Mutating a nanobody against the regulatory protein RecX

The target is the regulatory protein RecX from the Microgenomates group, possibly a single domain of it: MNSTHELLLVDAYRLLSRRPQSEKELRTKFQQYGYKKKIEDLLDNINYVVEQLKKEEYIDDKKFADWYVSQRQDFRPRSKRRLTVELTQKGISDEIIEIALEGYNEELVLKKLIEKKKEGYSTEELINYLLGQGFPYDLIKTVL
The binder is a nanobody, numbered sequentially along its chain, and its starting sequence is: EVQLVESGGGLVQAGGSLRLSCVASGITSLSPYMAWYRQPPGNERDWVATIFKGYPYYADSVKGRFTVSRDNAKNTLYLQMNSLEPEDTATYYCWDFYKNIWGQGTLVTVSS

Computed backbone of the complex, before any changes:
């Protein structure tokens, strides 16, 4: 392992110490860090370090997706559609996203968001807001 | 089945100390990537401390006052909390990255 690999690993450990990272998140941050540090052969060095982190199970997109969904269910309510978009932007595959959302109680999440927002909205305004957040119309009608 | 059980919470006066424990069952060893989080009343869950590859990391708000450690023979993660302040009042959770599991939490109340 050369000094370039060590620089990337130290940066990865700093990022991972605070929360999980997706592979795409980490690759993006390595590209930004590597440009700043003017690292030669940056792509090859990133690939090497990312593969070592995956081998050691310090990054895993399936575990990242499970963690990401569990946070949202408990603290920041989101529709399944919104979560899918966010996870896709993090580089998570459609298959992993589908599995991560299997246990997601979107009806309960919707009910919590409605309680938070219903004061100050007409029924039509609330429906439009919830549609804009990505909740399916049939589910909104069931809860309202 | 793997479970995490926190204990050691309670009522303590400002300036006091508590030691939290997180016991893992259903596994042969603790994960190398474990953390403590806390949820103050009415607020979101915040990161407190991590053990990652044997090294401790801390949120700025607890650095110098809290120490995270582990005892592999007992499958236990610890959080030593010193110089406690009322702002440390929260339910404290243990988290295992590899298994993506949380404990049930243990309440710490710091009175002024």
């Amino acid at each position: 392992m050369n000094s370039t690999h060590e620089l990337l690993l130290v940066d990865a450990y700093r990022l991972l110490s605070r929360r999980p990272q997706s592979e795409k998140e980490l690759r993006t941050k390595f590209q930004q860090y590597g440009y700043k540090k003017k690292i030669e052969d940056l792509l090859d060095n990133i690939n090497y370090v990312v593969e070592q982190l995956k081998k050691e199970e310090y990054i895993d997109d399936k575990k990242f997706a499970d963690w990401y969904v569990s946070q949202r269910q408990d603290f920041r309510p989101r529709s399944k559609r919104r979560l899918t978009v966010e996870l896709t932007q993090k580089g998570i595959s459609d298959e992993i996203i589908e599995i991560a959302l299997e246990g997601y109680n979107e009806e309960l999440v919707l009910k919590k968001l409605i309680e938070k927002k219903k004061e100050g909205y007409s029924t039509e305004e609330l429906i439009n807001y919830l549609l804009g957040q990505g909740f399916p119309y049939d589910l909104i009608k069931t809860v309202l | 089945e793997v479970q995490l059980v926190e204990s050691g919470g309670g009522l303590v006066q400002a300036g006091g100390s508590l030691r939290l424990s997180c016991v893992a069952s259903g596994i042969t060893s603790l994960s190398p990537y474990m953390a403590w989080y806390r949820q103050p009343p009415g607020n979101e869950r915040d990161w407190v401390a991590t053990i990652f590859k044997g090294y401790p990391y801390y949120a700025d708000s607890v650095k110098g006052r809290f120490t995270v450690s582990r005892d592999n023979a007992k499958n236990t993660l610890y959080l030593q909390m010193n110089s406690l302040e009322p702002e440390d009042t929260a339910t404290y959770y243990c988290w295992d990255f590899y298994k993506n599991i949380w404990g049930q939490g243990t309440l710490v109340t710091v009175s002024s």
The structures and the binding outcomes described here are all computed, the outcomes being estimated from predicted interfaces, and none has been measured.

The first design carries p.Pro32Asn/p.Tyr57Asn/p.Tyr98Ala. It is set against the starting nanobody, and its predicted binding to the target is found to be superior. In the start, Pro32 in CDR1 only brushes the target's Tyr58, Tyr57 in CDR2 lies against the target's Ser17, and Tyr98 in CDR3 hydrogen-bonds to the backbone of the target's Glu56 while resting on Glu57 and Tyr58. After the change, Asn32 still makes only a light contact with Tyr58, and Ala98 gives up nearly everything, keeping a faint touch on the target's Lys63. Asn57 stays against Ser17 and adds a hydrogen bond to it, a plausible benefit of pairing a polar side chain with a serine. The three mutations arrive together, so none can take the credit alone. All three enter the baseline.

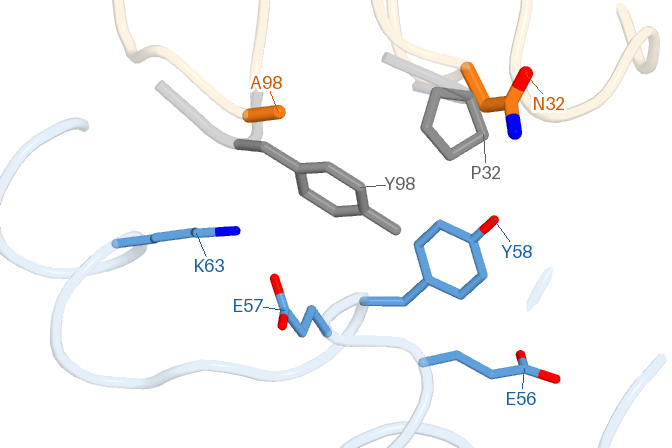
Close-up of p.Pro32Asn and p.Tyr98Ala near the target's Glu56, Glu57, Tyr58 and Lys63, with the old side chains in gray, the new ones in orange and the target's residues in blue. The close-ups each come from a single predicted structure, whose polar contacts are dashed; the description keeps to bonds found in a majority of the models.

The second design makes one mutation in CDR2, p.Phe52Val. Regarding the target, it is predicted to be a far better binder than the baseline. Phe52 lies among the target's Tyr13, Leu16, Ser17 and Tyr58, and the smaller Val52 keeps contact with all four. Around it, the binder's Asn32 and Tyr33 now settle against Tyr58, and its Tyr37 gains a hydrogen bond to the target's Trp67. At the edge, the framework residues Gln39 and Glu44 lose their contacts with the target's Phe75 and Arg76, including a salt bridge from Glu44. A likely reading is that a smaller hydrophobic side chain leaves its neighbors more room to approach. Val52 joins the baseline.

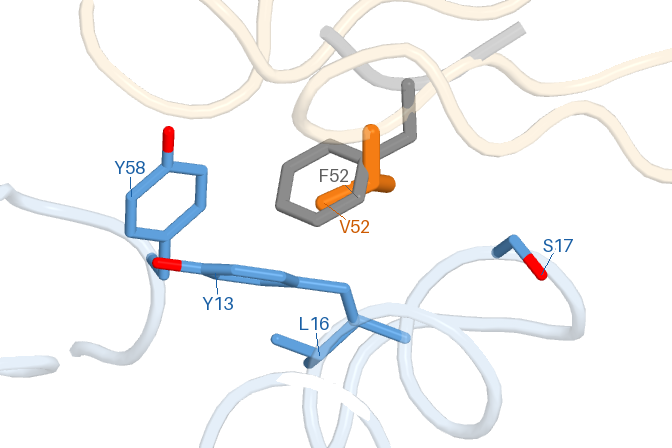
Close-up of p.Phe52Val beside the target's Tyr13, Leu16, Ser17 and Tyr58.

The next design stays in CDR2 with p.Thr50Gln/p.Val52Ile/p.Tyr55Pro. Relative to the baseline, it greatly weakens the predicted association with the target. Thr50 rests on the target's Ser17; Gln50 does too, and also hydrogen-bonds to the backbone of Leu16 and Arg18. Ile52 keeps Tyr13, Leu16 and Tyr58 but loses Ser17. Tyr55 lies against the target's Val10, Tyr13 and Arg14, whereas Pro55 has no steady contact. The lost aromatic surface at 55 may contribute, but the mutations cannot be separated. The baseline stays as it was.

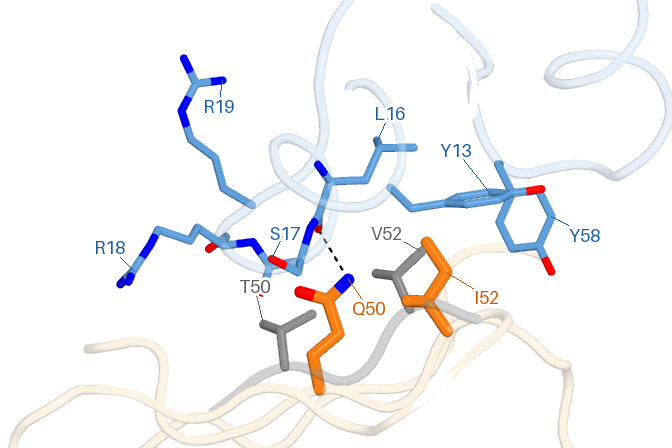
Close-up of p.Thr50Gln and p.Val52Ile, with the target's Tyr13, Leu16, Ser17, Arg18, Arg19 and Tyr58.

In CDR3, the following design carries p.Trp95Tyr. Seemingly, its predicted affinity for the target is far lower than the baseline's. Trp95 is in contact with the target's Pro20 and Trp67, while Tyr95 reaches only Trp67. Elsewhere the binder's Asn32 leaves Tyr58, its Tyr33 leaves Pro20, and its Tyr37 loses the hydrogen bond to Trp67. New contacts, among them a salt bridge from the binder's Lys53 to the target's Glu56, evidently do not compensate in the prediction. Tyrosine is aromatic but smaller than tryptophan, so size probably matters here. Trp95 is kept.

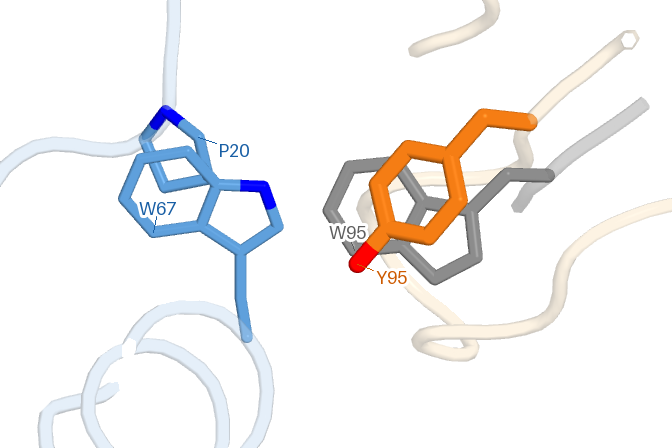
Close-up of p.Trp95Tyr facing the target's Pro20 and Trp67.

A design with p.Tyr33Leu/p.Phe97Ile/p.Ala98Val is set against the baseline, and its predicted binding to the target is found to be far inferior. In the baseline, Tyr33 of CDR1 hydrogen-bonds to the backbone of the target's Leu16 and Arg19 and lies against Leu16, Pro20 and Tyr58. Phe97 of CDR3 touches Pro20, Glu57, Tyr58, Ile59, Asp60 and Lys63. Ala98 rests on Glu57, and its backbone hydrogen-bonds to Lys63. The mutant's placement is too uncertain to read new contacts. Leucine cannot replace tyrosine's hydrogen bonds, which may be part of the trouble, though the shares of the three changes are unknown. None is adopted.

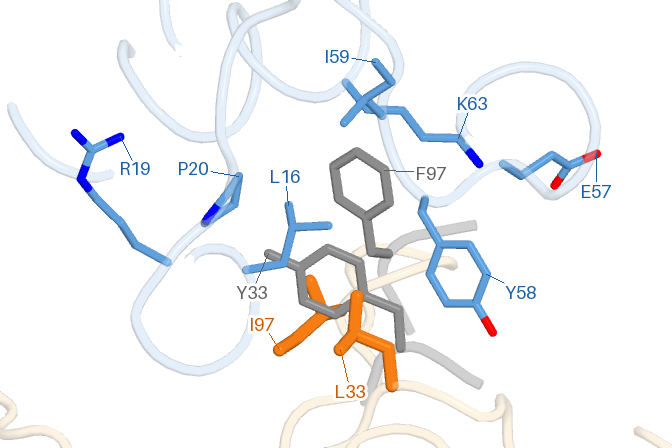
Close-up of p.Tyr33Leu and p.Phe97Ile, with the target's Leu16, Arg19, Pro20, Glu57, Tyr58, Ile59 and Lys63.

The design with p.Tyr33Asn/p.Tyr55Lys/p.Asn57Phe changes CDR1 once and CDR2 twice. Regarding the target, it is predicted to be a much worse binder than the baseline. It replaces the same Tyr33, the Tyr55 that lies against the target's Val10, Tyr13 and Arg14, and the Asn57 that sits on Ser17. Again the model gives no dependable placement for the new side chains. Two aromatic side chains disappear from places where they touch the target, a reasonable suspect, but the effects remain entangled. The baseline is unchanged.

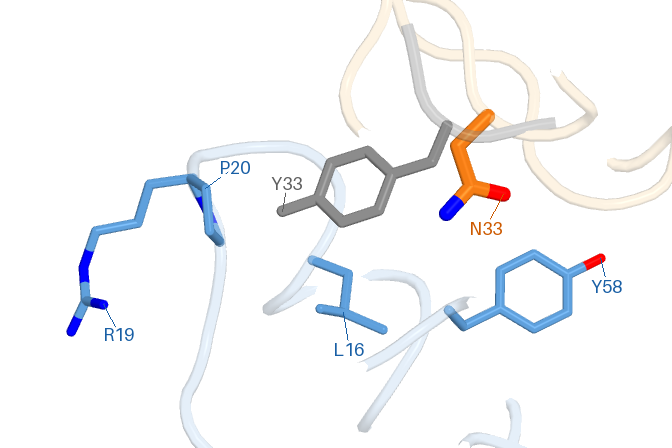
Close-up of p.Tyr33Asn near the target's Leu16, Arg19, Pro20 and Tyr58.

Now consider p.Tyr33Phe/p.Val52Tyr/p.Trp95Phe. Relative to the baseline, this design strongly weakens the predicted association with the target. Phe33 retains an aromatic ring but lacks the hydroxyl that lets Tyr33 hydrogen-bond to the backbone of Leu16 and Arg19. Tyr52 is bulkier than the valine that fits among Tyr13, Leu16, Ser17 and Tyr58, and Phe95 is smaller than the tryptophan resting on Pro20 and Trp67. Any of these could hurt, but the mutant's pose is not reliable enough to tell which does. All three are dropped.

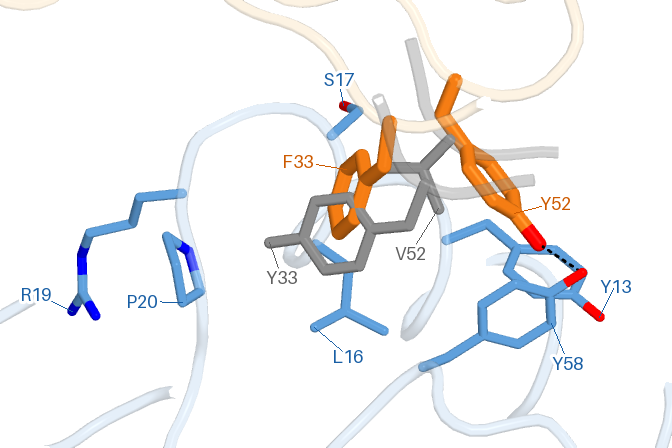
Close-up of p.Tyr33Phe and p.Val52Tyr, with the target's Tyr13, Leu16, Ser17, Arg19, Pro20 and Tyr58.

The next design has p.Lys99Leu in CDR3. Seemingly, its predicted affinity for the target is higher than the baseline's. Neither Lys99 nor Leu99 makes a steady contact with the target. Elsewhere, the binder's Asn57 gains a hydrogen bond to Ser17 and its Tyr55 leaves Val10. These small shifts do not clearly explain the result. Leu99 enters the baseline.

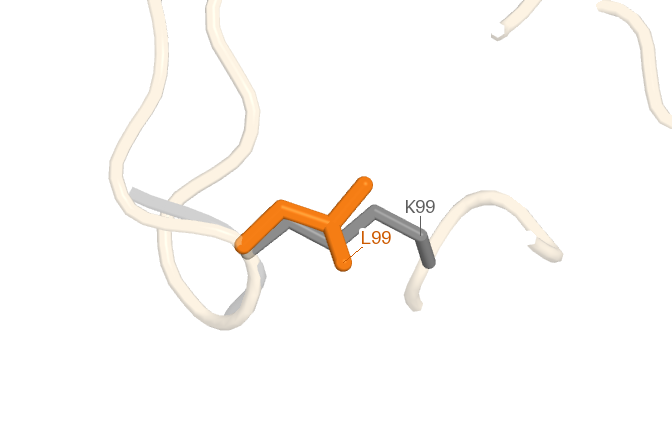
Close-up of p.Lys99Leu, with no target residue close enough to be drawn.

A design with p.Gly54Asp in CDR2 is set against the baseline, and its predicted binding to the target is found to be indistinguishable. Position 54 has no steady contact before or after. The binder's Lys53 lets go of Tyr58 and its Phe97 lets go of Pro20, yet the prediction barely responds. The added negative charge brings no visible advantage, and Gly54 stays.

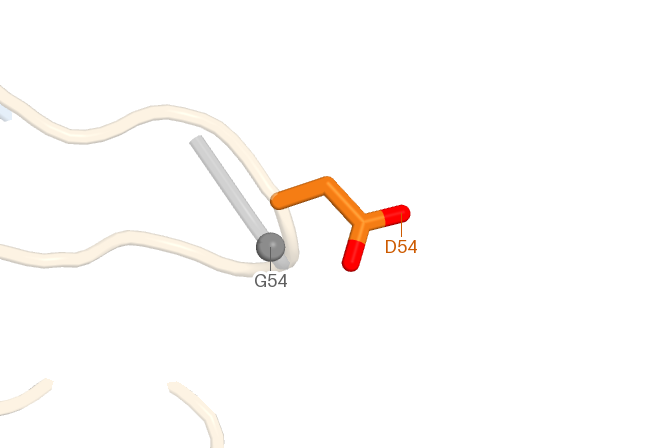
Close-up of p.Gly54Asp, with no target residue close enough to be drawn.

In CDR1, p.Thr28Gly trims a side chain to a hydrogen. Regarding the target, the design is predicted to be as good a binder as the baseline. Neither residue touches the target steadily, which fits the flat result. Thr28 is retained.

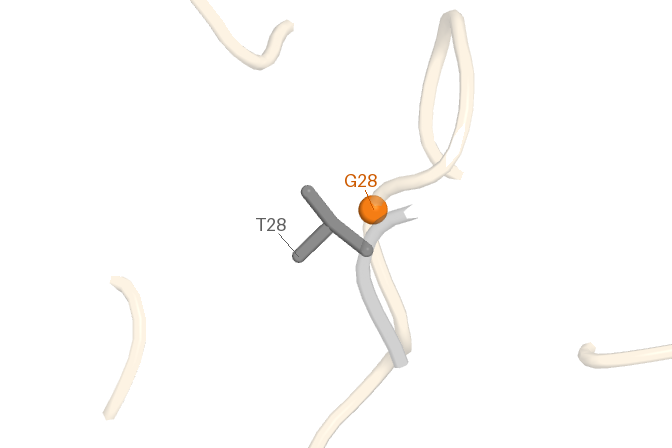
Close-up of p.Thr28Gly, with no target residue close enough to be drawn.

The design with p.Asn100Ser, in CDR3, does not alter the predicted association with the target relative to the baseline. Asn100 rests on the target's Lys63 and hydrogen-bonds to Asp66; the shorter Ser100 has only faint contact with either. The binder's Gln39 meanwhile touches Phe75. Apparently the asparagine's hold is not essential in the model. The baseline keeps Asn100.

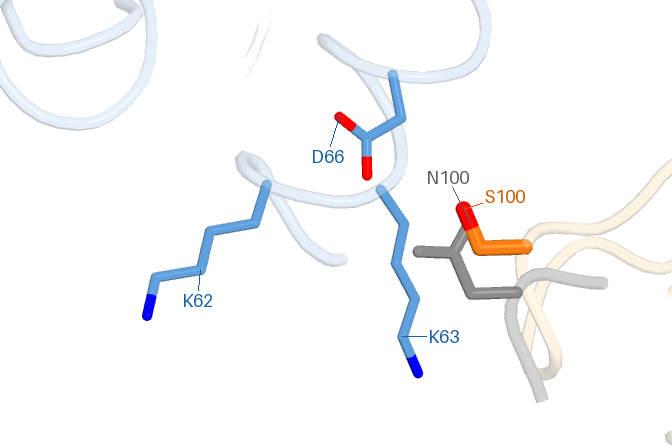
Close-up of p.Asn100Ser near the target's Lys62, Lys63 and Asp66.

Position 97 is next, with p.Phe97Glu. Seemingly, this design's predicted affinity for the target is far lower than the baseline's. Phe97 spreads over Pro20, Glu57, Tyr58, Ile59, Asp60 and Lys63, while Glu97 cannot be placed with confidence. Glutamate has no aromatic ring to cover that surface, the likely reason for the loss. Phe97 remains.

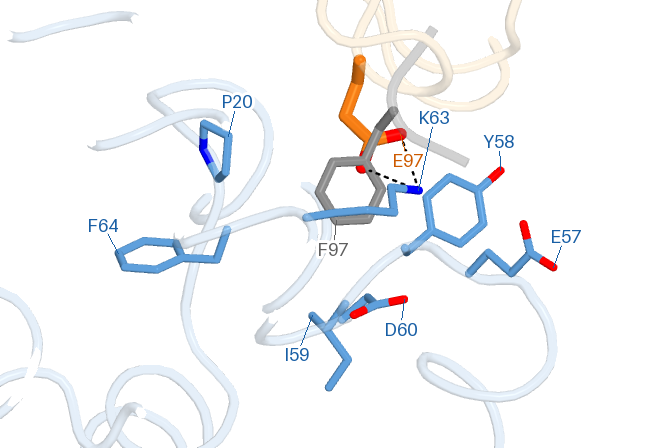
Close-up of p.Phe97Glu, with the target's Pro20, Glu57, Tyr58, Ile59, Asp60, Lys63 and Phe64.

The design with p.Asn32Arg/p.Lys53Leu/p.Trp95Ile is set against the baseline, and its predicted binding to the target is found to be inferior. Asn32 rests on Tyr58, but Arg32 instead hydrogen-bonds to the backbone of Glu56. Leu53 keeps Lys53's contacts with Tyr13 and Tyr58, adds Ala12, and makes a hydrogen bond to Tyr58 through its own backbone. Ile95 retains only a trace of Trp95's contact with Trp67 and none with Pro20. The whole pose shifts, and the binder's Phe97 leaves Glu57 and Tyr58. Losing the large aromatic at 95 may matter, though the changes are not isolated. None is carried forward.

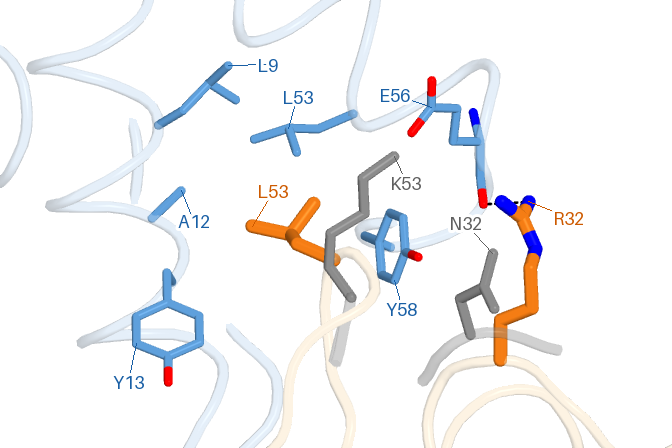
Close-up of p.Asn32Arg and p.Lys53Leu, with the target's Leu9, Ala12, Tyr13, Leu53, Glu56 and Tyr58.

Here CDR1 receives the single mutation p.Tyr33Asp. Regarding the target, the design is predicted to be a far worse binder than the baseline. Tyr33 hydrogen-bonds to the backbone of Leu16 and Arg19 and lies against Leu16 and Tyr58. Aspartate has neither the ring nor the hydroxyl, a probable cause, although its own pose is unreliable. Tyr33 stays.

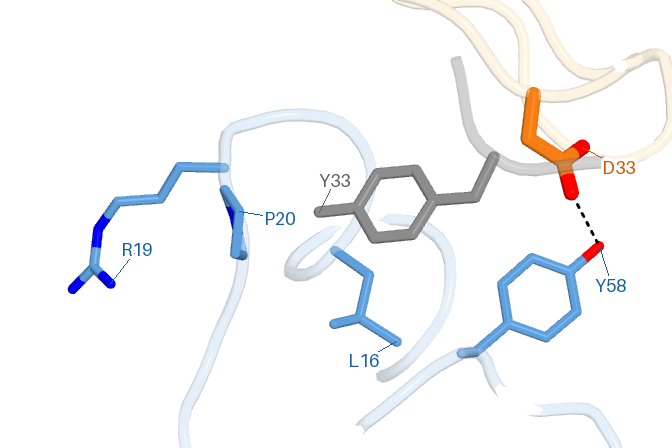
Close-up of p.Tyr33Asp near the target's Leu16, Arg19, Pro20 and Tyr58.

Returning to CDR3, the design with p.Asn100Pro greatly weakens the predicted association with the target relative to the baseline. Pro100 still rests on Lys63 but loses the hydrogen bond to Asp66, and the neighboring Ala98 leaves Glu57. Since serine loosens the same hold on Asp66 at no predicted cost, that lost bond is a poor explanation, and the contacts leave the size of the drop unexplained. Asn100 is kept.

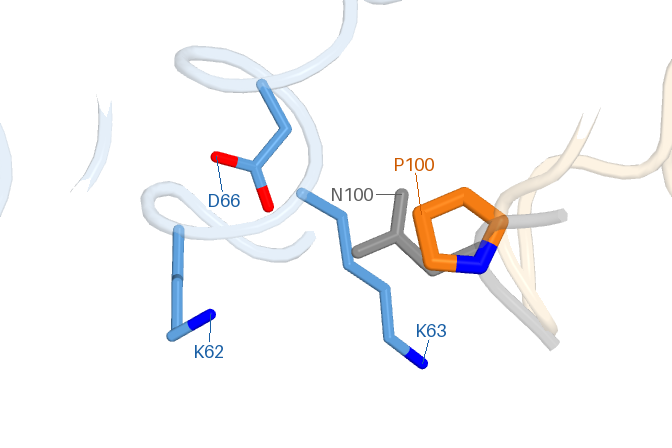
Close-up of p.Asn100Pro near the target's Lys62, Lys63 and Asp66.

Another design tests p.Phe97Pro. Seemingly, its predicted affinity for the target is far lower than the baseline's. Proline, like glutamate, lacks the aromatic ring that covers the stretch from Glu57 to Lys63 and Pro20, and it too has no trustworthy placement. The baseline retains Phe97.

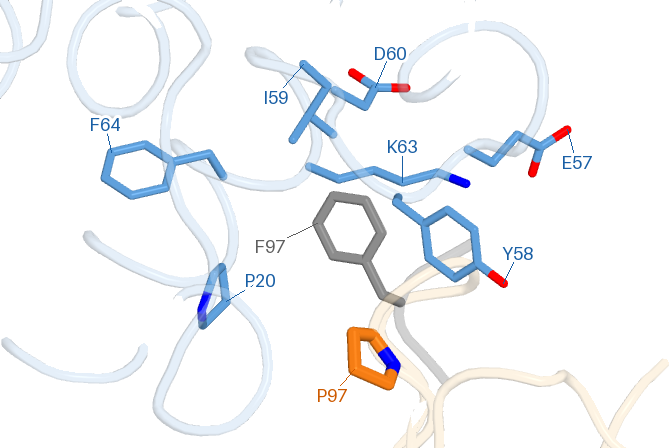
Close-up of p.Phe97Pro, with the target's Pro20, Glu57, Tyr58, Ile59, Asp60, Lys63 and Phe64.

The design with p.Asn32Leu, in CDR1, is set against the baseline, and its predicted binding to the target is found to be far inferior. Leu32 rests on Tyr58 just as Asn32 does, so the contacts do not account for the loss. Exchanging a polar side chain for a greasy one may be to blame, but that is only a guess. Asn32 stays.

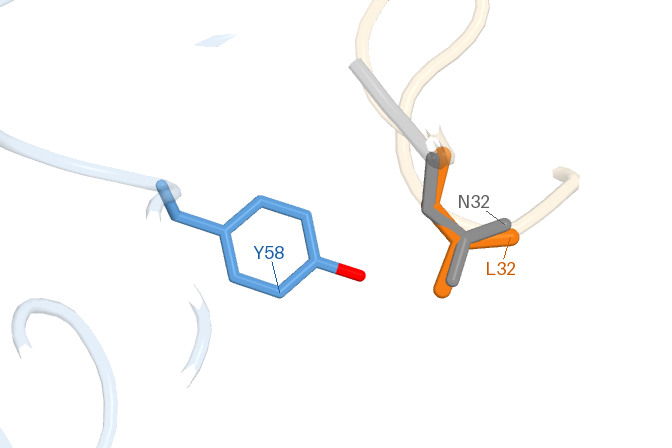
Close-up of p.Asn32Leu beside the target's Tyr58.

The best design overall therefore combines p.Pro32Asn/p.Phe52Val/p.Tyr57Asn/p.Tyr98Ala/p.Lys99Leu, and it is predicted to bind far better than the start. Its sequence is: EVQLVESGGGLVQAGGSLRLSCVASGITSLSNYMAWYRQPPGNERDWVATIVKGYPNYADSVKGRFTVSRDNAKNTLYLQMNSLEPEDTATYYCWDFALNIWGQGTLVTVSS

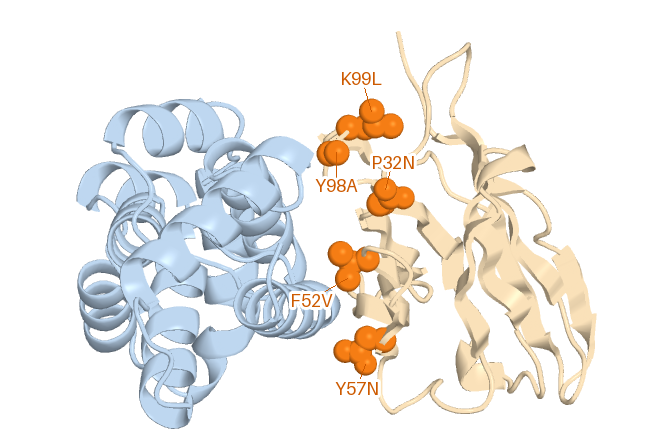
The whole final complex, with the target in pale blue, the binder in pale orange and the side chains that differ from the start as orange spheres.

What, then, does this target want from a binder? The predictions favor a tyrosine at 33, able to touch Leu16 and Tyr58 and to hydrogen-bond to the target's backbone; every replacement scores far worse, though only aspartate is tested alone. They favor phenylalanine at 97, where glutamate and proline each fail alone, and tryptophan at 95, where even tyrosine falls short. At 52 a compact valine clearly beats phenylalanine, while isoleucine and tyrosine appear only in mixed, losing designs. Asparagine suits 32 better than leucine, and at 57 it can pair with Ser17, though its separate benefit is unproven. Tyr55 is probably worth keeping for its contact with Tyr13, but it is never tested alone. Position 100 tolerates serine but not proline. Away from the contacts, 28 and 54 look permissive, and leucine at 99 helps for reasons the model does not show. Above all, avoid trading the large aromatics at 33, 95 and 97 for smaller, charged or non-aromatic side chains.